Designing a minibinder against Streptomyces HypA

The starting design is a 63-residue minibinder that lays a loop, a strand and a helix against the hydrogenase expression protein HypA from Streptomyces. The structures and binding effects described here, however plausible, are computed predictions and have not been measured.

Target sequence: MSPPPPVTTSPSAEDDAKDKDKGKEKGKPKPKDTTGTQSGGGVTVTVTATAPGNTTTVTAKPPQDTAATAVKRLAASDPSGRHICYRAYVSGRGWQKPVCDGTMAGTTGQNRPIKALNIAVHGVDGSAGNAFRHSAKPVDGRGEWQPSWTAVTGNGKNYTIGSPKKDAPNMLGFALNVGSGEICNTIRLRQRDWGGRVCSKPRPDFVFGGTLENDVWLEAVKLTV

Starting binder: MKKRKVPELTGKLERDEKNNRLTFTAKGDGGEEVTVTITFPRSTSLEEMFDAVHVAAKELLEQ

Modelled complex:
Amino acid sequence: MSPPPPVTTSPSAEDDAKDKDKGKEKGKPKPKDTTGTQSGGGVTVTVTATAPGNTTTVTAKPPQDTAATAVKRLAASDPSGRHICYRAYVSGRGWQKPVCDGTMAGTTGQNRPIKALNIAVHGVDGSAGNAFRHSAKPVDGRGEWQPSWTAVTGNGKNYTIGSPKKDAPNMLGFALNVGSGEICNTIRLRQRDWGGRVCSKPRPDFVFGGTLENDVWLEAVKLTV
Amino acid sequence: MKKRKVPELTGKLERDEKNNRLTFTAKGDGGEEVTVTITFPRSTSLEEMFDAVHVAAKELLEQ
Repeated sequence: MSPPPPVTTSPSAEDDAKDKDKGKEKGKPKPKDTTGTQSGGGVTVTVTATAPGNTTTVTAKPPQDTAATAVKRLAASDPSGRHICYRAYVSGRGWQKPVCDGTMAGTTGQNRPIKALNIAVHGVDGSAGNAFRHSAKPVDGRGEWQPSWTAVTGNGKNYTIGSPKKDAPNMLGFALNVGSGEICNTIRLRQRDWGGRVCSKPRPDFVFGGTLENDVWLEAVKLTV
Repeated sequence: MKKRKVPELTGKLERDEKNNRLTFTAKGDGGEEVTVTITFPRSTSLEEMFDAVHVAAKELLEQ
């Protein structure tokens, strides 16, 4: 379309000024809210209250597993380790169960895009991300980033990139960071094999993977820290 | 330039007070592969950086 920019590849001499990226965030005093915001398959609570002469029982389903619940189990059994857990929202299927530490999330060969990733970390001083997604009005065939990165989310807590809804744009790629250690990714695009693994130092650096082409989607990922 | 290719991109951004230095590997449908480093001012937005990456990856893989 437009004339291509003259691209010059050169290894820049590097200055190692490592700045922490201050994703702003400053929790205001919010009402404590332990109920998850996600619509995890109709949560029901059973409360048995016994009063003189009466017993009432209300049955609840177990809470849905999330990246945070998975990473907390790993942290309990390996508290000094670094861990990342994640689950994909898969087109036509909804949320998968969480997986961790290099295990695949998503699907292969089923023609099912990932629409969101729910992520939680341990031992790496929190994490943040941004999804690159299908655009309804692409410029030069490109998708688009979400308007902003997520806030940095501390160890053991969930965050989500992308949108976990059946009509959400497909994810095409993502960018992720951690506050200490490293973060690595390997991705698989539809109709392709697994890519190479790339790692990033902590914030303000980040890792990215996927594609920028609007018509190709991310179908599977593996993350490690 | 030649036919469009679908770049698979993996990479990292390294930042200091003045610069965003983005190193990425672009891999085409046929396995062709190029690694590029582009340096942007620190103020360059994520979208602007990755727009430039998109153009560069397609140009280099089409070459």

Binder Leu9, Gly11 and Leu13 form backbone hydrogen bonds with target Gly210, Phe208 and Phe206. The binder's helix rests Phe50 against target Trp145, Phe206, Phe208 and Leu212, with salt bridges to target Arg142, Arg192 and Glu213 nearby. Each variant is compared with the parent sequence, meaning the best design so far.

Binder Glu14 lies against target Asp205, a like charge. What happens to predicted affinity with tyrosine in place of Glu14? It falls. The binder shifts, and the tyrosine only grazes target Lys201 and Asp205. Removing the repulsion apparently does not make up for the poorer fit.

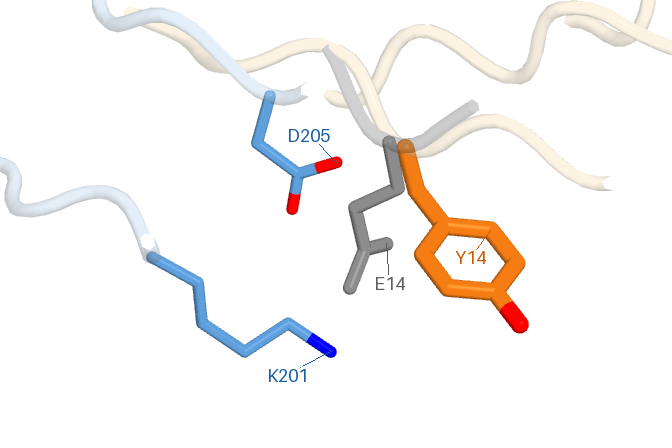
Tyrosine in place of Glu14 near target Lys201 and Asp205, with the old side chain gray, the new one orange and target residues blue. Dashes in these pictures mark polar contacts in a single prediction; the description keeps to bonds found in a majority of the models.

Binder Glu8 touches target Ile187 and Leu189 and pairs with Arg192, Phe50 sits on the aromatic patch, and Leu60 has no steady contact. Should threonine in place of Glu8, histidine in place of Phe50 and phenylalanine in place of Leu60 be considered a gain-of-binding variant? No, it is predicted to lose binding. No reliable complex emerges. Lost nonpolar contact at position 8 or 50 may be responsible.

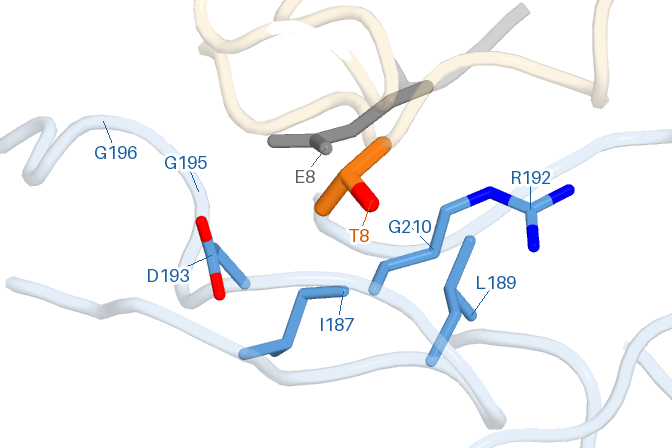
Threonine in place of Glu8, with target Ile187, Leu189 and Arg192.

Binder Glu47 leans on target Trp145 and hydrogen-bonds to its backbone, while Lys58 pairs with target Glu213. Which is predicted to bind more tightly, the parent sequence or a variant with proline in place of Glu47 and glutamate in place of Lys58? The parent, by far. The variant has no dependable placement. Proline could distort the helix, and the charge reversal could repel Glu213.

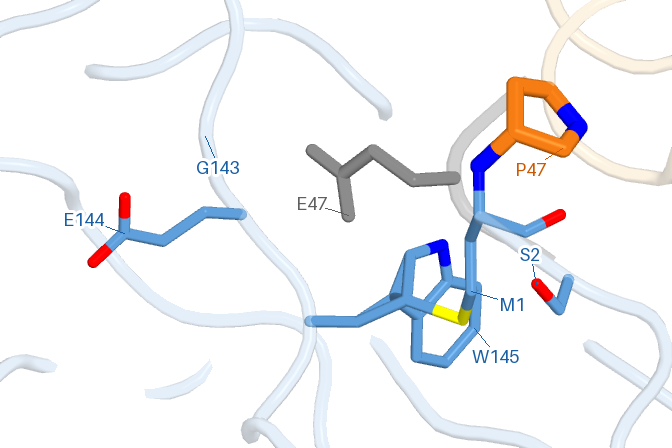
Proline in place of Glu47, with target Gly143, Glu144 and Trp145.

Binder Thr10 rests against target Val198. Does a variant with serine in place of Thr10 outperform the parent sequence? Yes, its predicted binding is far better, and it becomes the parent. Serine only brushes target Gly196, Val198, Phe208 and Gly209, so added contact does not explain the gain. Shedding a methyl group may let the neighboring backbones settle together.

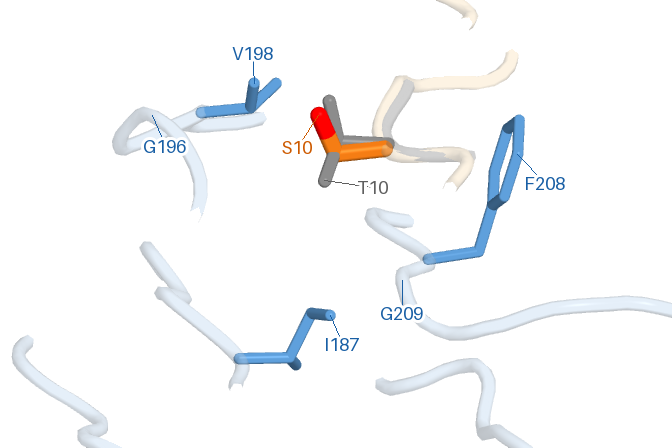
Serine in place of Thr10, with target Gly196, Val198, Phe208 and Gly209.

Binder Leu13 pairs with the backbone of target Phe206 and touches its ring, and Phe50 covers the aromatic patch. Does combining isoleucine in place of Leu13 with aspartate in place of Phe50 help or hurt? It hurts predicted binding greatly, leaving no credible complex. Burying a charge among aromatic rings is the likelier cause, though isoleucine may contribute.

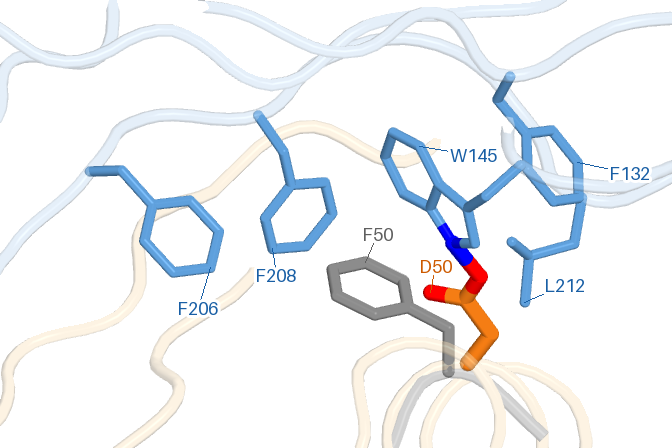
Aspartate in place of Phe50, with target Trp145, Phe206, Phe208 and Leu212.

Binder His54 contacts target Arg142 and Leu212 and hydrogen-bonds to Glu213. What happens to affinity with methionine in place of His54? Modelled affinity falls steeply, and the binder's position becomes uncertain. In this parent, the helix may depend on a hydrogen bond that methionine cannot supply.

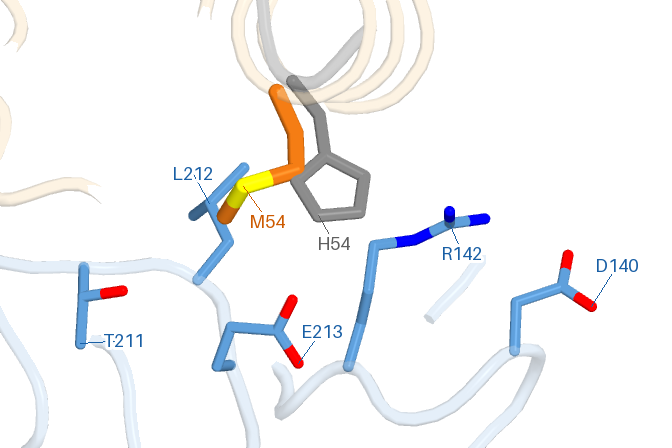
Methionine in place of His54, with target Arg142, Leu212 and Glu213.

Binder Leu9 bonds to the backbone of target Gly210 and touches Leu212, Asp29 pairs with target Arg192, and His54 bonds to target Glu213. Is a variant with threonine in place of Leu9, tryptophan in place of Asp29 and alanine in place of His54 a gain-of-binding variant? No, the predicted loss is large. No trustworthy arrangement appears. Each mutation probably weakens an interaction, and their effects cannot be separated.

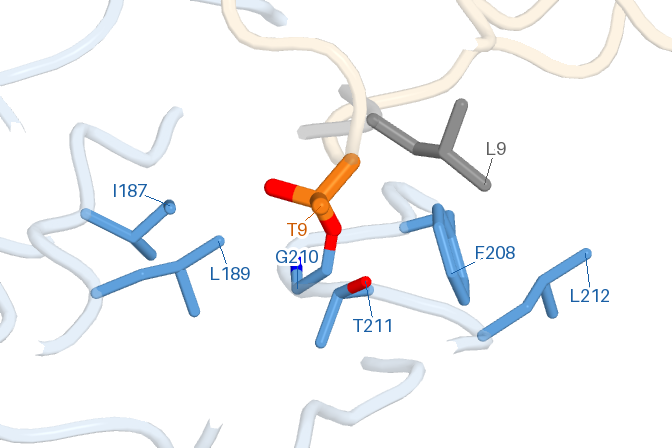
Threonine in place of Leu9, with target Phe208, Gly210 and Leu212.

Binder Glu8 reaches target Ile187, Leu189 and Arg192, and Lys58 pairs with target Glu213. Compare the parent sequence with a variant carrying aspartate in place of Glu8 and arginine in place of Lys58: which binds more tightly? The parent, by a wide computed margin. Arginine keeps its salt bridge, but aspartate retains only Leu189. The shorter reach at position 8 is therefore the likelier problem.

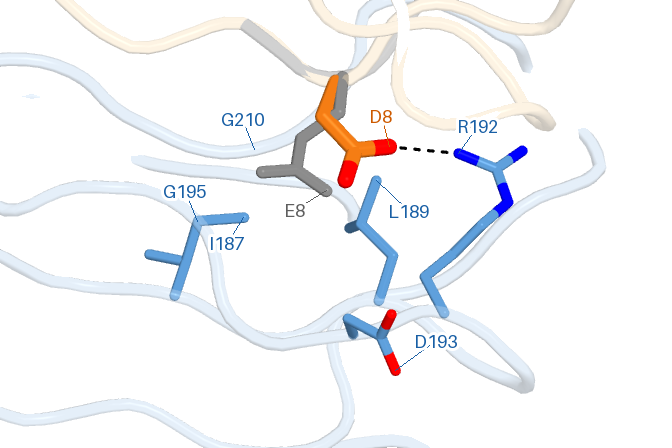
Aspartate in place of Glu8, with target Ile187, Leu189 and Arg192.

Binder Glu17 has no steady contact, and Asp51 forms a salt bridge with target Arg142. Does a variant with leucine in place of Glu17 and threonine in place of Asp51 outperform the parent sequence? Yes, it is predicted to, and both mutations are kept. Leu17 meets target Pro204, while Thr51 still touches Arg142 and hydrogen-bonds to target Trp145. The binder shifts: Val6 loses its contacts, Ser10 bonds to the backbone of target Gly210, and Glu14 pairs with target Lys201. Either mutation could drive the gain.

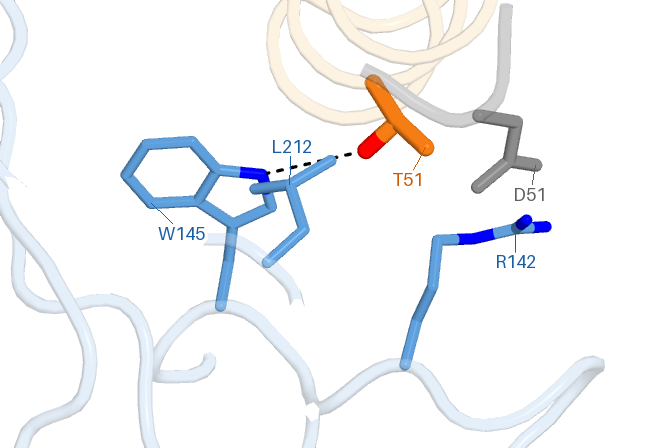
Threonine in place of Asp51, with target Arg142, Trp145 and Leu212.

Binder Leu9 and Ser10 both bond to the backbone of target Gly210, and Phe50 now touches target Trp145, Trp149, Ala175 and Phe206. Do aspartate in place of Leu9, alanine in place of Ser10 and isoleucine in place of Phe50 together help or hurt? They hurt severely in the prediction, which gives no settled complex. A charge near nonpolar residues, a missing hydroxyl and a branched replacement for the ring could each contribute.

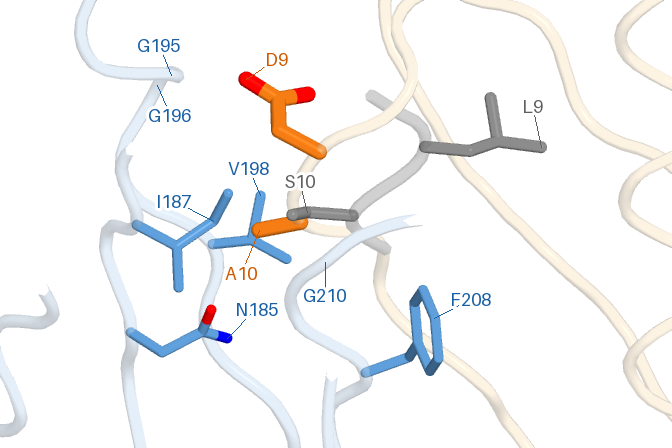
Aspartate in place of Leu9 and alanine in place of Ser10, with target Ile187, Val198, Phe208 and Gly210.

Binder Leu13 lies along target Phe206, touching both backbone and ring. What happens to affinity with glutamate in place of Leu13? It is expected to fall sharply. The binder cannot be placed reliably, probably because this aromatic surface offers a carboxylate no partner.

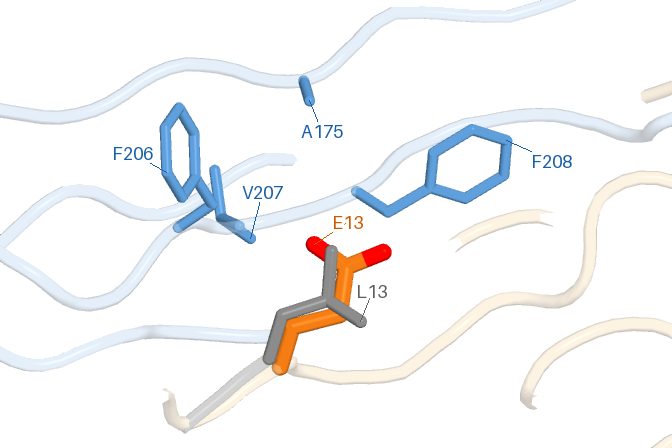
Glutamate in place of Leu13, laid onto the parent's pose, with target Ala175, Phe206 and Phe208.

Binder Phe50 sits among target Trp145, Trp149, Ala175 and Phe206. Should methionine in place of Phe50 be considered a gain-of-binding mutation? No, predicted binding is about neutral, and phenylalanine stays. Methionine keeps Trp145 and Phe206. Binder Leu13 gains target Phe208, while Glu47 loses target Trp149. A flexible nonpolar chain seems an adequate substitute for the ring.

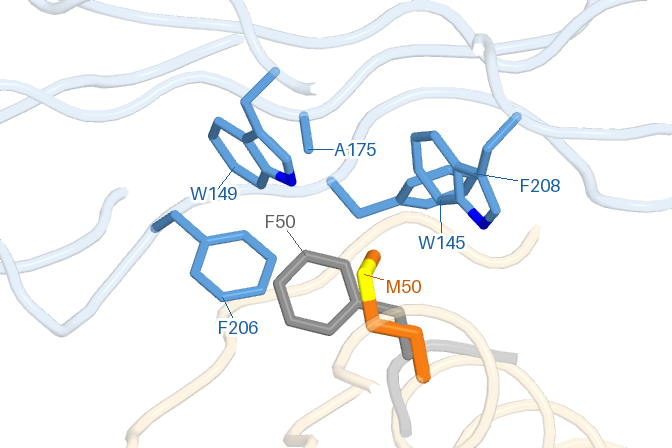
Methionine in place of Phe50, with target Trp145, Trp149, Ala175, Phe206 and Phe208.

Binder Leu17 rests on target Pro204. Which binds more tightly, the parent sequence or a variant with tyrosine in place of Leu17? The parent is predicted to. Tyrosine still touches Pro204, but binder Glu47 loses target Trp149 and Phe50 loses target Ala175. The larger ring may nudge the helix out of place.

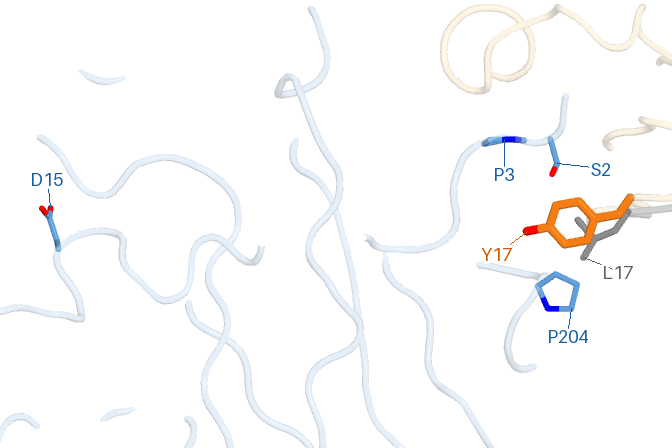
Tyrosine in place of Leu17, with target Pro204.

Binder Pro7 touches target Arg192 and bonds through its backbone to Thr211, Leu13 lies on target Phe206, and His54 now contacts target Phe208 and Leu212. Does a variant with leucine in place of Pro7, phenylalanine in place of Leu13 and methionine in place of His54 outperform the parent sequence? Yes, modelled binding improves, and all three carry forward. The old contacts at these positions persist, while Leu7 adds target Glu213, Phe13 adds Phe208 and Met54 adds Trp145. Binder Phe50 loses target Ala175. Broader packing probably helps, though no single mutation can be credited. Methionine may be tolerated now because His54 had already lost its bond to Glu213.

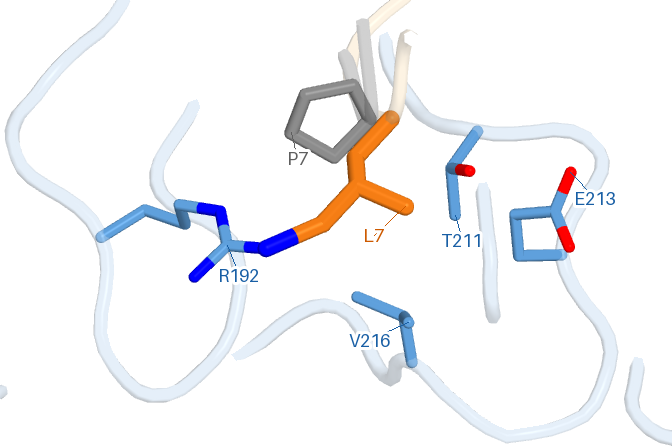
Leucine in place of Pro7, with target Arg192, Thr211, Glu213 and Val216.

Binder Glu8 lies on target Ile187 and Leu189, and Asn20 has no steady contact. Does tyrosine in place of Glu8, along with leucine in place of Asn20, help or hurt? It is predicted to hurt badly, with no convincing complex. Tyrosine may be too bulky here, or leucine may disturb the binder's own fold.

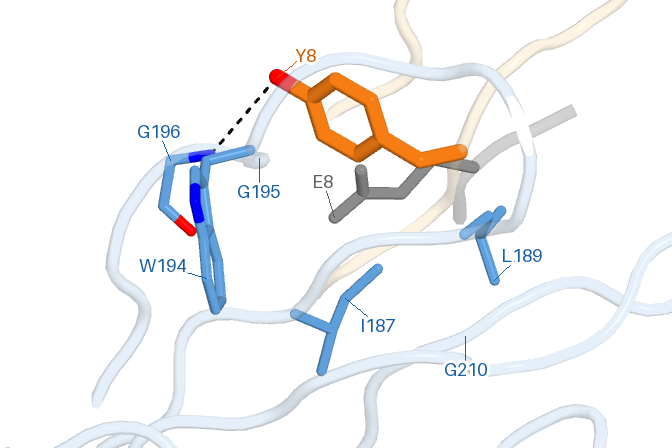
Tyrosine in place of Glu8, with target Ile187 and Leu189.

Binder Met54 touches target Trp145, Phe208 and Leu212. What happens to affinity with glutamine in place of Met54? Computed affinity holds roughly steady, and methionine stays. Glutamine keeps only Leu212, and binder Thr51 loses its bond to Trp145. Those extra contacts therefore seem dispensable in this parent.

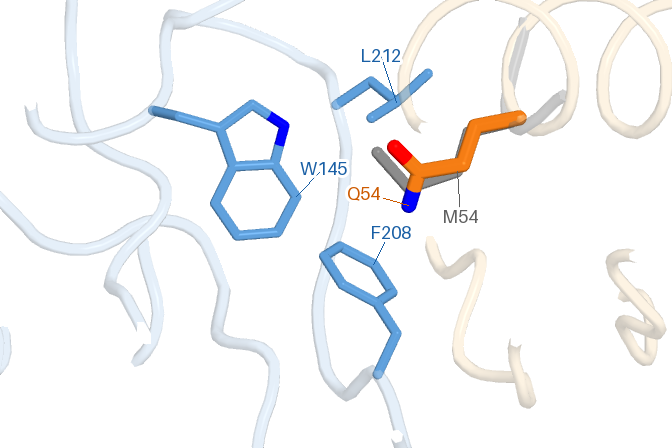
Glutamine in place of Met54, with target Trp145, Phe208 and Leu212.

Binder Glu14 pairs with target Lys201 while lying beside Asp205. Should aspartate in place of Glu14 be considered a gain-of-binding mutation? No, it loses a great deal of predicted binding. The shorter side chain misses Lys201 yet stays near Asp205, probably leaving the repulsion uncompensated. The binder shifts, regaining Val6 contacts and the Glu8 salt bridge to target Arg192, but its Leu7, Ser10 and Phe13 lose contact with target Arg192, Gly210 and Phe208, respectively.

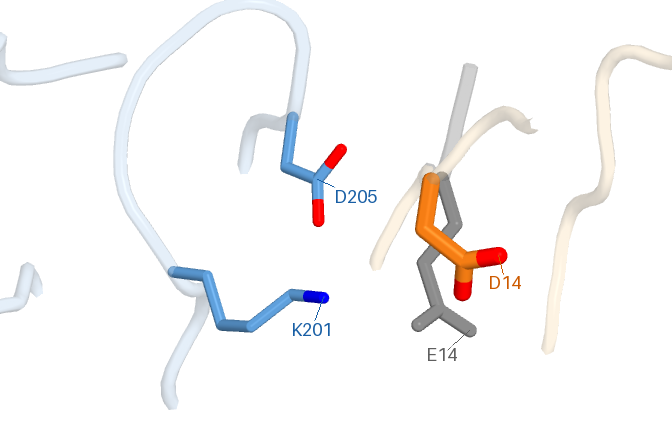
Aspartate in place of Glu14, with target Lys201 and Asp205.

The best design overall carries Leu7, Ser10, Phe13, Leu17, Thr51 and Met54. It is predicted to bind far better than the starting design, with a confidently modelled interface.

Final binder: MKKRKVLELSGKFERDLKNNRLTFTAKGDGGEEVTVTITFPRSTSLEEMFTAVMVAAKELLEQ

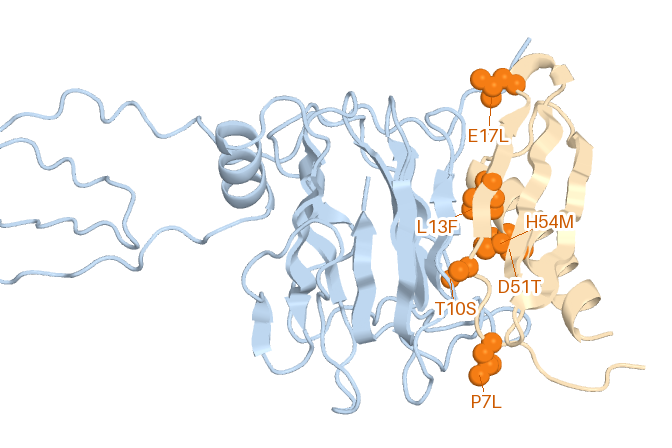
The whole final complex, with the target pale blue, the binder pale orange and side chains that differ from the start as orange spheres.

The predictions favor a binder that pairs the backbone of its positions 9, 11 and 13 with target Gly210, Phe208 and Phe206, with a small serine at position 10. The target's aromatic patch suits sizable nonpolar side chains: leucine or phenylalanine at binder position 13, and phenylalanine or methionine at 50. Position 54 depends on its surroundings, accepting methionine or glutamine in the final setting. Leucine at 7 and 17 and threonine at 51 fit well, though they arrive only in combinations.

Around that core, the predictions favor glutamate at binder position 14 to reach target Lys201 and, less certainly, glutamate at 8 and a positive charge at 58 facing target Glu213. They weigh against shortening either glutamate, tyrosine at 14 or 17, acidic residues on the aromatic patch and, probably, proline in the helix.